A nanobody against a Pseudomonas DUF4398 domain-containing protein

The target was a DUF4398 domain-containing protein from Pseudomonas.

Target sequence: MNIQRITSRARFSVGTLVIAAALSACAGAPIPDQQVSLSKDVVNRAVSAEAPQYAPLEMQAAQDKMFLIERALGEKNYPQARLLAEQIEVDANLAERKARTLK

Starting nanobody, numbered sequentially rather than by an antibody scheme: QVQLQESGGGLVQAGGSLRLSCAASGTIFSSRWTGWYRQAPGKEREFVATIGSGGFAFYADSVKGRFTISRDNAKNTVYLQMNSLKPEDTAVYYCAVPVGGPGGGNYWGQGTQVTVSS

Backbone model:
């Protein structure tokens, strides 16, 4: 029995299993509910400091991302929703600081 | 230019309800933060409620659970439903839209008087 023929069949079989295992590793990211909730709390704090009046550019940026985050959640693009939530926090924290300084 | 017109103010007994309206020309409310502010005699103007472009509503602590802000995009109108009114809610109520861009500021309406009697 030719050893090389057995080893060639085994190598093709192993290659197939590796491809199948790689595809299963693409499981989706978790729903970013805590980060989304925190981003809304930060915007609320900025609004309470009157940031729409004193930091309109930063509040507009946060507002635009709030539209995008709802779309990302609806599409189940949870990595994008998490990223947008983090960016909202940056914009809203800056907006709050500007409002408290200028007020 | 942006013009804002409030309506729906009046005299109401404590515990009663009023609905304020803010109609706009020269801007589209669905794309902008739109807020309600109030000023009682001898006091500074204070924040009441705002609704963001995504329809997210935010409230001052003194009105949470009693007031509801909403938007009708077809009418380009923002509403403030005021329930369980108290004498301390007596004020001139103003609609406001941020000017946008650097420097800040708001476009303001003329105001509508709300008077809550004991």
């Amino acid at each position: 029995m030719n050893i090389q023929r057995i080893t060639s069949r085994a190598r093709f079989s192993v290659g197939t299993l590796v491809i199948a295992a790689a595809l299963s590793a693409c499981a989706g990211a978790p729903i970013p509910d805590q980060q989304v909730s925190l981003s809304k709390d930060v915007v609320n704090r900025a609004v309470s400091a009157e940031a729409p009046q004193y930091a309109p550019l930063e509040m507009q940026a946060a507002q635009d991302k709030m539209f995008l985050i709802e779309r990302a959640l609806g599409e189940k693009n949870y990595p994008q929703a998490r990223l947008l939530a983090e960016q909202i926090e940056v914009d809203a924290n800056l907006a709050e600081r500007k409002a408290r300084t200028l007020k | 230019q942006v013009q804002l017109q409030e309506s729906g103010g009046g005299l109401v007994q404590a515990g009663g309800s009023l609905r304020l309206s803010c109609a706009a020309s020269g801007t589209i409310f669905s794309s902008r933060w739109t807020g309600w502010y109030r000023q009682a005699p001898g006091k500074e103007r204070e924040f009441v409620a705002t609704i963001g472009s995504g329809g997210f509503a935010f409230y001052a602590d003194s009105v949470k659970g009693r007031f509801t802000i909403s938007r009708d995009n077809a009418k380009n109108t923002v509403y403030l439903q005021m329930n369980s009114l108290k004498p301390e809610d007596t004020a001139v109520y103003y609609c406001a839209v941020p000017v946008g861009g650097p420097g800040g500021g708001n476009y303001w309406g003329q105001g509508t008087q709300v008077t809550v009697s004991s």

No affinity or structure was measured, so every complex and outcome below is a prediction.

The first variant, F58→Q/G104→H/G105→S, was inferior to the starting design by the score. It traded an aromatic ring in the binder's CDR2 for an amide and gave side chains to two CDR3 glycines. Neither nanobody could be placed reliably on the target, so no contact explained the difference, and the start remained the working design.

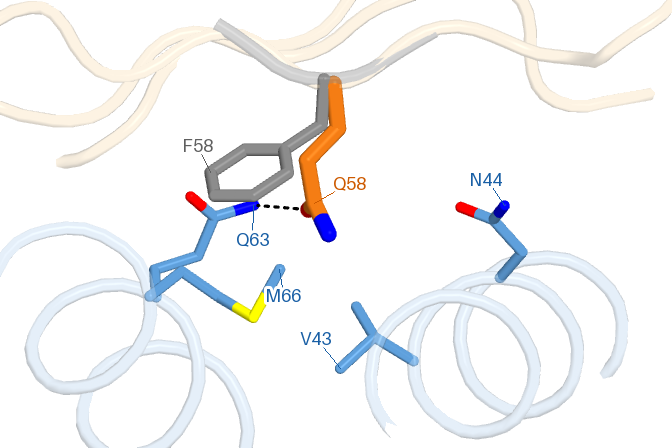
F58→Q near target V43, N44, Q63 and M66, with the old binder laid onto the new pose, the old side chain gray, the new one orange and target residues blue. Each close-up shows one of several predicted models, with close polar atoms joined by dashes; the discussion ignores those that don't recur across predictions.

With G54→D/G105→L, predicted affinity fell. An acid in CDR2 and a leucine in CDR3 each replaced a glycine, which would be expected to restrict the loops. The binding mode stayed uncertain, leaving the cause open.

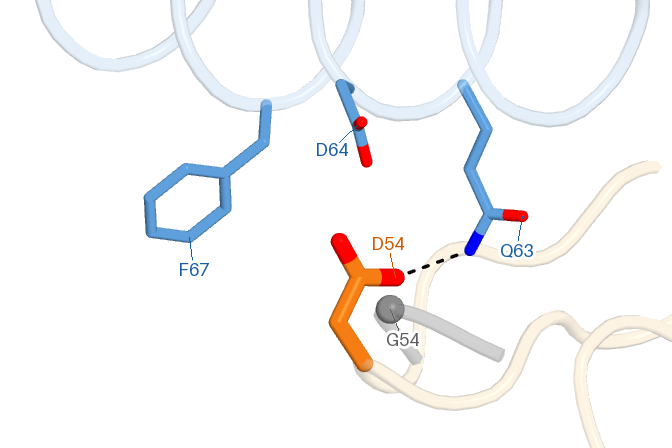
G54→D near target Q63, D64 and F67, with the old binder laid onto the new pose.

G100→F/P102→W decreased predicted affinity. Two large aromatic groups in CDR3 offered more nonpolar surface to bury, but the nanobody still found no well-defined site.

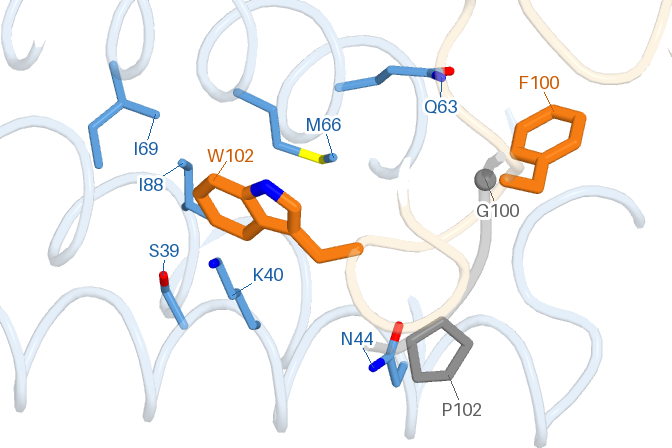
G100→F/P102→W, with the old binder laid onto the new pose and target residues including K40, N44, Q63 and M66.

S31→V/P102→S left predicted affinity about level. CDR1 became a little more hydrophobic and CDR3 lost a rigid proline, with the placement as unsettled as before. The starting design was retained.

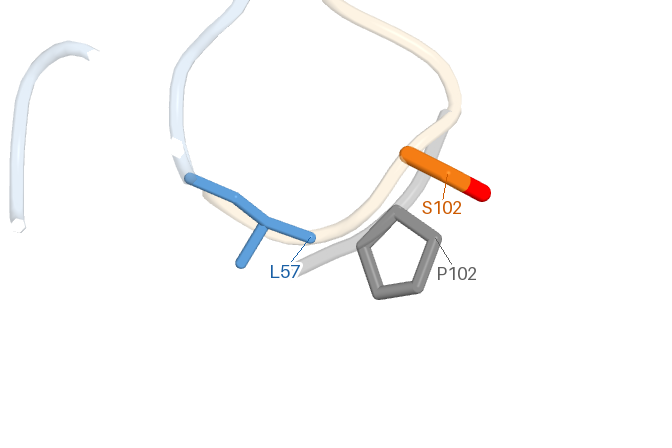
P102→S beside target L57.

G54→A/N106→Q was superior by the score and became the working design. Where the start had lacked a dependable pose, contacts could now be read. In CDR2, A54 rested against target Q63 and made a backbone hydrogen bond to it, while Q106 in CDR3 lay against target Q53. The added methyl may have steadied its loop, and glutamine reaches one carbon farther than asparagine, but the two effects could not be separated.

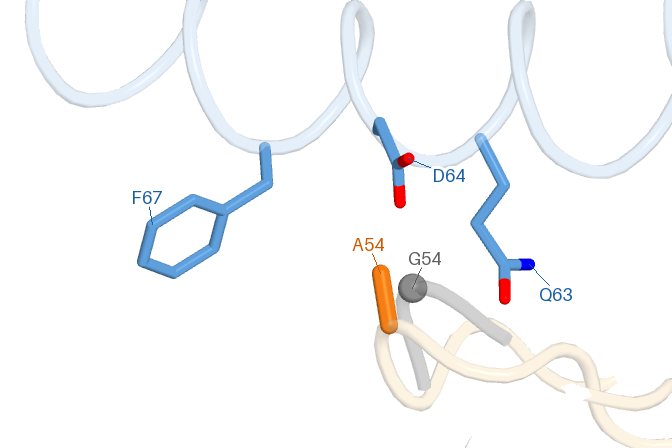
G54→A near target Q63, D64 and F67, with the old binder laid onto the new pose.

Predicted affinity fell sharply with G103→T/Q106→D. Binder G103 had only grazed target Y54, whereas Q106 had packed against target Q53, and the variant had no reliable placement. A short, charged aspartate may have been a poor substitute for the neutral amide, or the branched threonine may have strained CDR3.

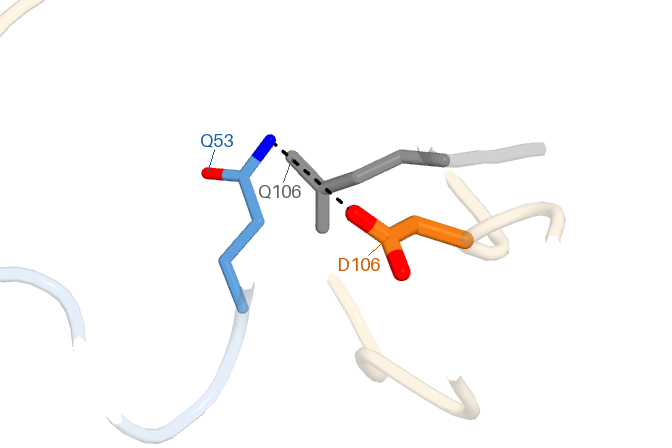
Q106→D beside target Q53.

S31→T/F58→Y/Q106→R was far inferior by the score, and its pose was uncertain. Binder S31 had been at the fringe, just reaching target Q60. The other edits disturbed firmer contacts, those of F58 with target V43, N44 and V47 and of Q106 with target Q53. A hydroxyl facing valines or a bulky cation in place of glutamine could each have been costly.

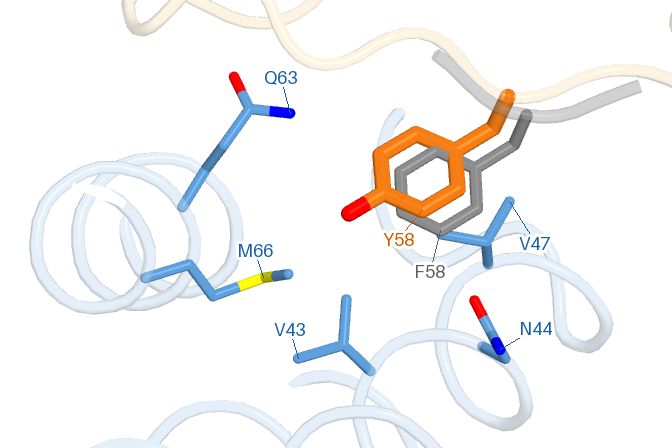
F58→Y among target V43, N44, V47, Q63 and M66.

For S53→Q/F58→E/Q106→S, predicted affinity decreased. Binder S53 had made a backbone hydrogen bond to target Q63, and neither this nor the packing of F58 and Q106 could be confirmed in the poorly placed variant. Putting a carboxylate against the target's valines was a plausible penalty, though serine at binder position 106 also had less reach.

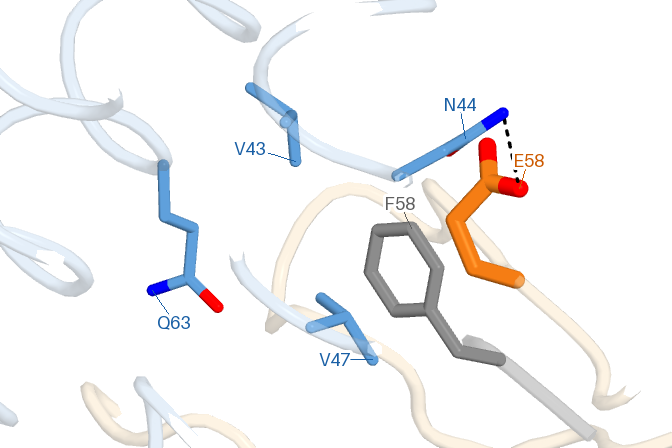
F58→E near target V43, N44, V47 and Q63.

S31→T/S53→H/G100→Y raised predicted affinity greatly, and all three edits were carried forward. Binder H53 kept the serine's backbone hydrogen bond to target Q63, packed against Q60, Q63 and D64, and hydrogen-bonded to D64. Binder Y100 lay on target P56, which glycine had scarcely reached, and hydrogen-bonded to target Q60. In CDR1, T31 turned a glancing contact with that glutamine into a backbone hydrogen bond.

Rings bearing polar groups seemed well suited to this helical face, since they can cover surface while pairing with its amides and acid. No single edit could be credited with the gain.

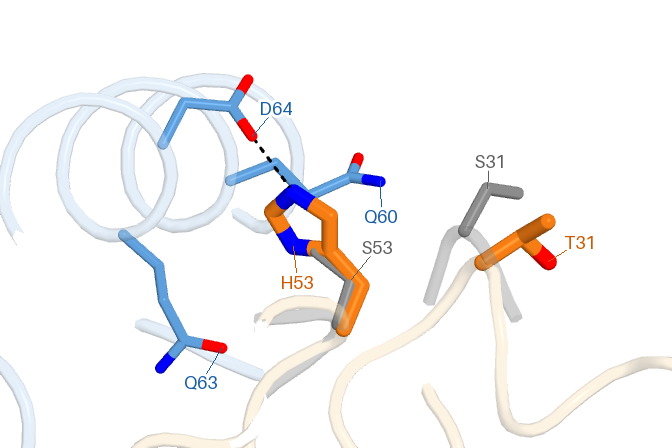
S53→H and S31→T near target Q60, Q63 and D64.

T50→S/P98→A/G105→N brought a large decrease in predicted affinity, with no clear binding mode. Binder T50 and G105 had only brushed target V47 and Q53, respectively, but binder P98 had packed against target P56. Alanine there may have cost both nonpolar contact and the rigidity of the CDR3 base.

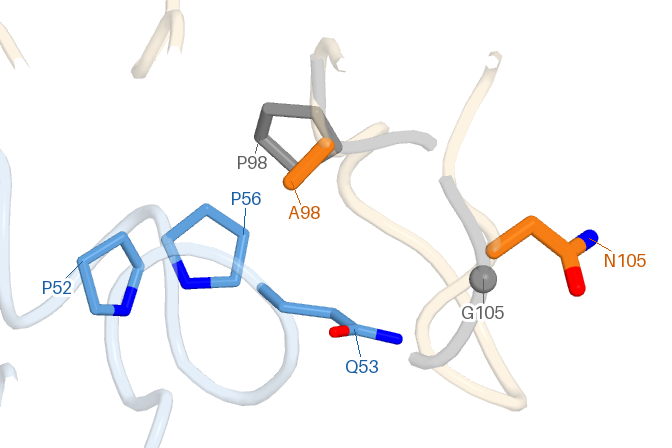
P98→A and G105→N near target P52, Q53 and P56, with the variant laid onto the earlier design's pose.

By the score, G55→A/F58→N/P98→M was much inferior. Binder G55 had made a backbone hydrogen bond to target Q63, F58 had covered target V43, N44, V47 and M66, and P98 had met target P56. None of these contacts could be trusted afterward. The turn may have needed glycine, asparagine offered little to a largely hydrophobic patch, and methionine lacked proline's constraint. Any of these could have contributed.

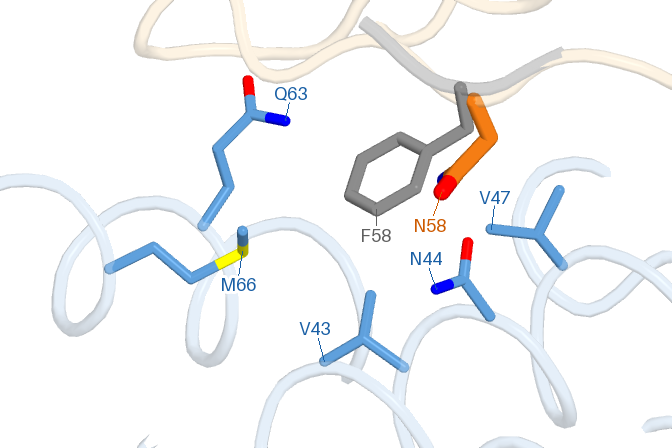
F58→N near target V43, N44, V47, Q63 and M66, with the variant laid onto the earlier design's pose.

Predicted affinity fell steeply for T50→W/F56→V. Binder F56 had stretched across target Q63, M66, F67 and E70, with a backbone hydrogen bond to Q63. Valine was probably too short to span that surface, and tryptophan may have crowded the spot where binder T50 had lightly met target V47. The pose became indeterminate.

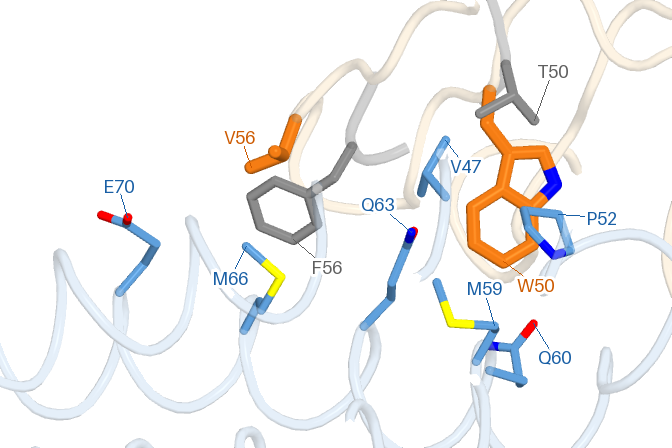
T50→W and F56→V among target residues including V47, M59, Q63 and M66.

T50→E/F56→W/G103→T was also far inferior by the score and could not be docked with confidence. It put a charge where the binder had approached target V47, enlarged the ring that had lain on target M66 and F67, and removed the glycine beside target Y54. Because binder position 50 changed too, neither this variant nor the previous one showed that position 56 required phenylalanine.

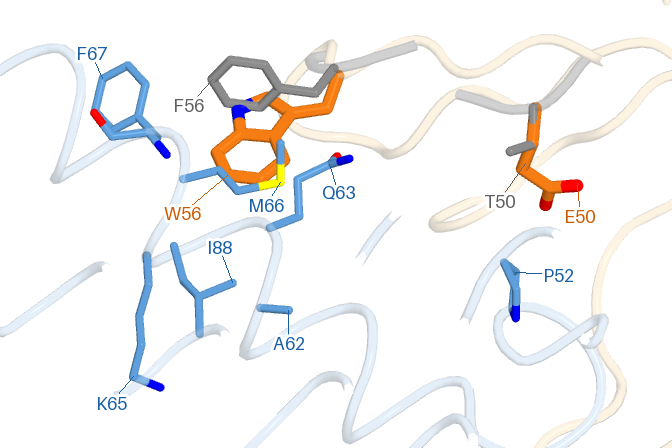
T50→E and F56→W near target residues including P52, Q63, M66 and F67, with the variant laid onto the earlier design's pose.

H53→S/Q106→N, which restored two starting residues, decreased predicted affinity markedly. Binder H53 had packed on target Q60, Q63 and D64 and hydrogen-bonded to the last two, and Q106 had both packed on and hydrogen-bonded to target Q53. With shorter side chains at both positions the placement was no longer secure, suggesting that reach mattered at one or both.

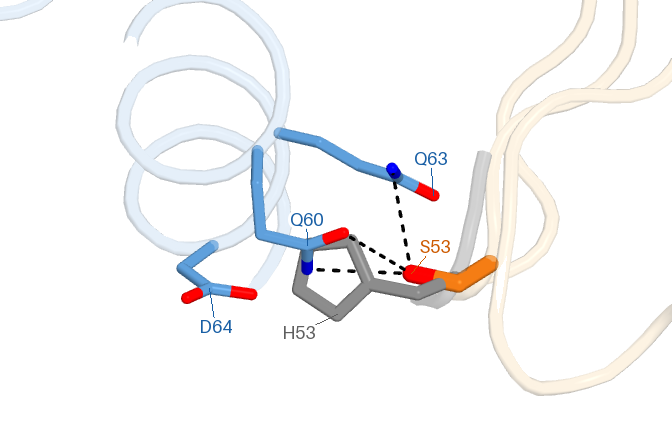
H53→S near target Q60, Q63 and D64.

G103→S/G104→R lowered predicted affinity, although the pose remained interpretable. Binder R104 kept the glycine's backbone hydrogen bond to target Q53, added packing on target Y54 and L102, and hydrogen-bonded to the L102 backbone. Meanwhile binder S103 lost the faint contact with target Y54, and T31 lost its backbone hydrogen bond to target Q60. The new contacts may not have repaid those losses or the cost of ordering a long side chain.

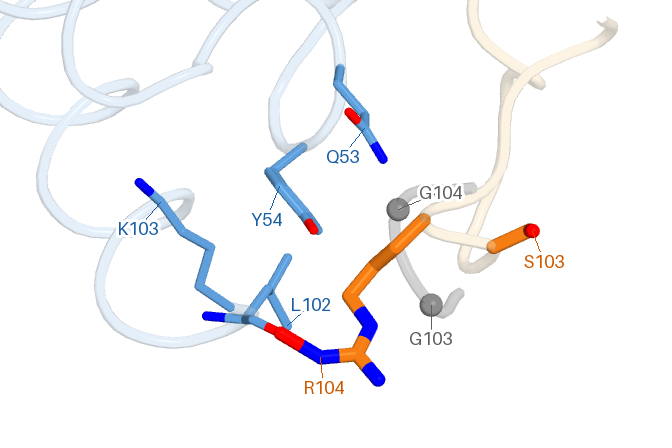
G103→S and G104→R near target Q53, Y54, L102 and K103.

With A54→L/G104→E, predicted affinity rose, giving a new working design. Binder L54 preserved alanine's packing and backbone hydrogen bond at target Q63 and also reached target F67, a natural partner for leucine. E104 gave up the glycine's backbone hydrogen bond to target Q53 and made no lasting contact, so leucine was the likelier, though unproven, contributor.

The interface also shifted. Binder W33 moved from target V47 to P56, Y37 gained packing on target Q53, and F58 left target N44. Binder H53 exchanged its backbone hydrogen bond to target Q63 for another hydrogen bond to the same residue.

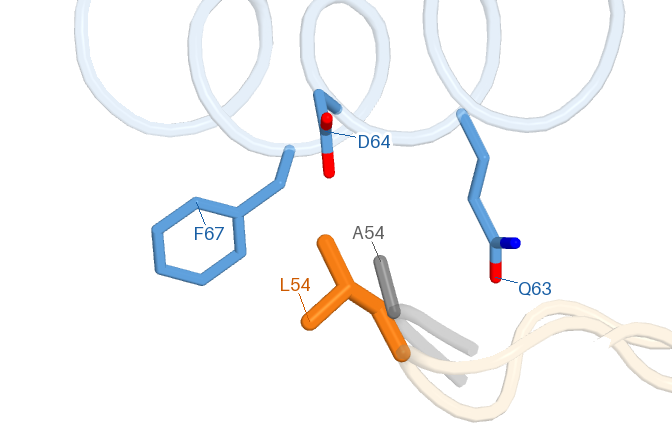
A54→L near target Q63, D64 and F67.

L54→A/F56→M caused a large fall in predicted affinity. Both binder positions kept their backbone hydrogen bonds to target Q63, but A54 lost the leucine's packing on Q63 and F67, and M56 covered target Q63 and M66 without reaching F67. Neither residue now touched that aromatic ring, which may explain the loss.

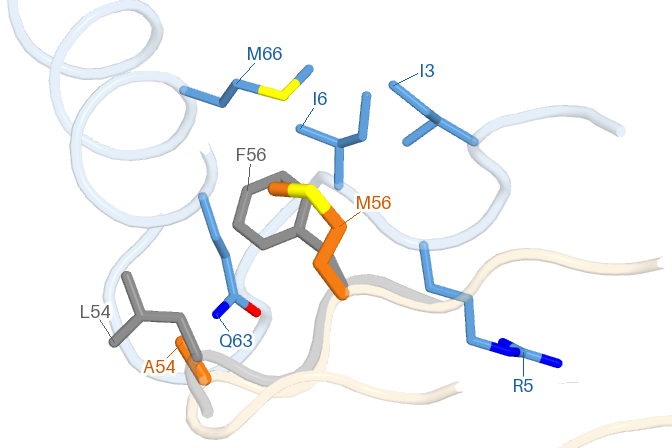
L54→A and F56→M, with the old binder laid onto the new pose and target I3, R5, I6, Q63 and M66 drawn.

I28→T/F29→L/F56→M was superior by the score and was kept. Alongside L54, binder M56 matched the phenylalanine's packing on target Q63, M66 and F67 and its backbone hydrogen bond to Q63. CDR1 positions 28 and 29 made no persistent target contact before or after, so the contacts did not explain the gain. The result suggested that the preceding loss owed more to removing L54 than to methionine itself, although the CDR1 edits clouded that comparison.

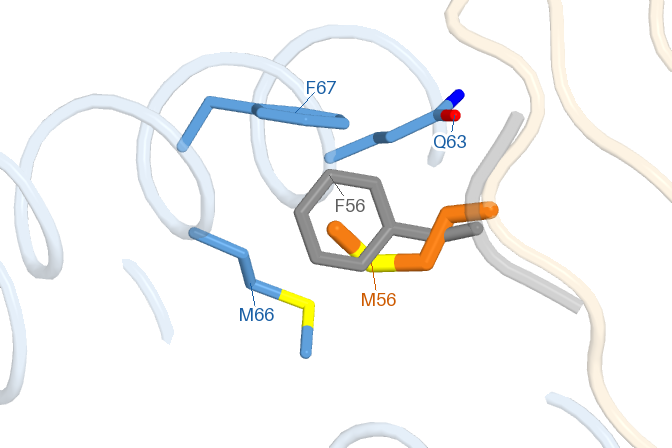
F56→M near target Q63, M66 and F67.

This variant was the best overall, far superior to the start by the score and with a confidently predicted interface. Relative to the start, it carried I28→T/F29→L/S31→T/S53→H/G54→L/F56→M/G100→Y/G104→E/N106→Q.

Final sequence: QVQLQESGGGLVQAGGSLRLSCAASGTTLSTRWTGWYRQAPGKEREFVATIGHLGMAFYADSVKGRFTISRDNAKNTVYLQMNSLKPEDTAVYYCAVPVYGPGEGQYWGQGTQVTVSS

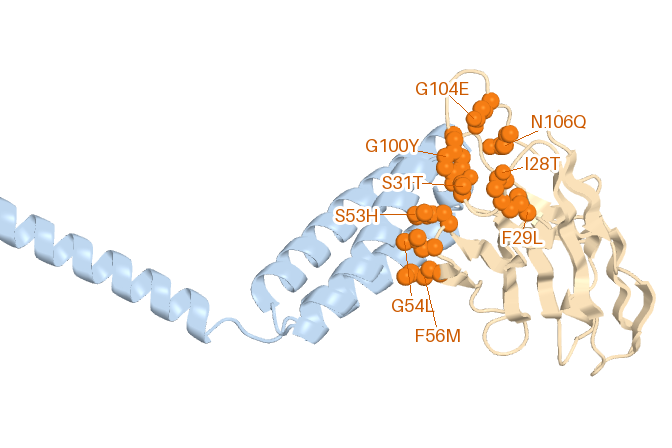
The whole final complex, with the target pale blue, the binder pale orange and side chains that differ from the start as orange spheres.

The predictions favored a binder that covered the target's helical surface from V43 to F67, with CDR2 centered on target Q63. Binder L54, G55 and M56 all made backbone hydrogen bonds to that glutamine, while H53 supplied a polar ring that bonded to target Q63 and D64. Sizable hydrophobic side chains suited the neighboring surface: leucine at binder position 54 against target F67, methionine or phenylalanine at 56 against target M66 and F67, and phenylalanine at 58 against target V43, V47 and M66.

Target P56 was covered by three binder rings, W33, P98 and Y100. W33 also hydrogen-bonded to its backbone, and Y100 to target Q60. The long, neutral amide of binder Q106 lay against target Q53. From the binder's unedited framework, F47 packed on target V47, while Y37 packed on target E50 and R45 formed a salt bridge with it.

The predictions argued against more polar replacements for binder F58, shorter side chains at 53, 54 and 56, and replacing T50, P98, G103 or Q106. These edits always came in combination, so each warning is tentative. Retaining coverage of target Q63, F67 and P56 appeared more valuable than adding contacts at the tip of CDR3.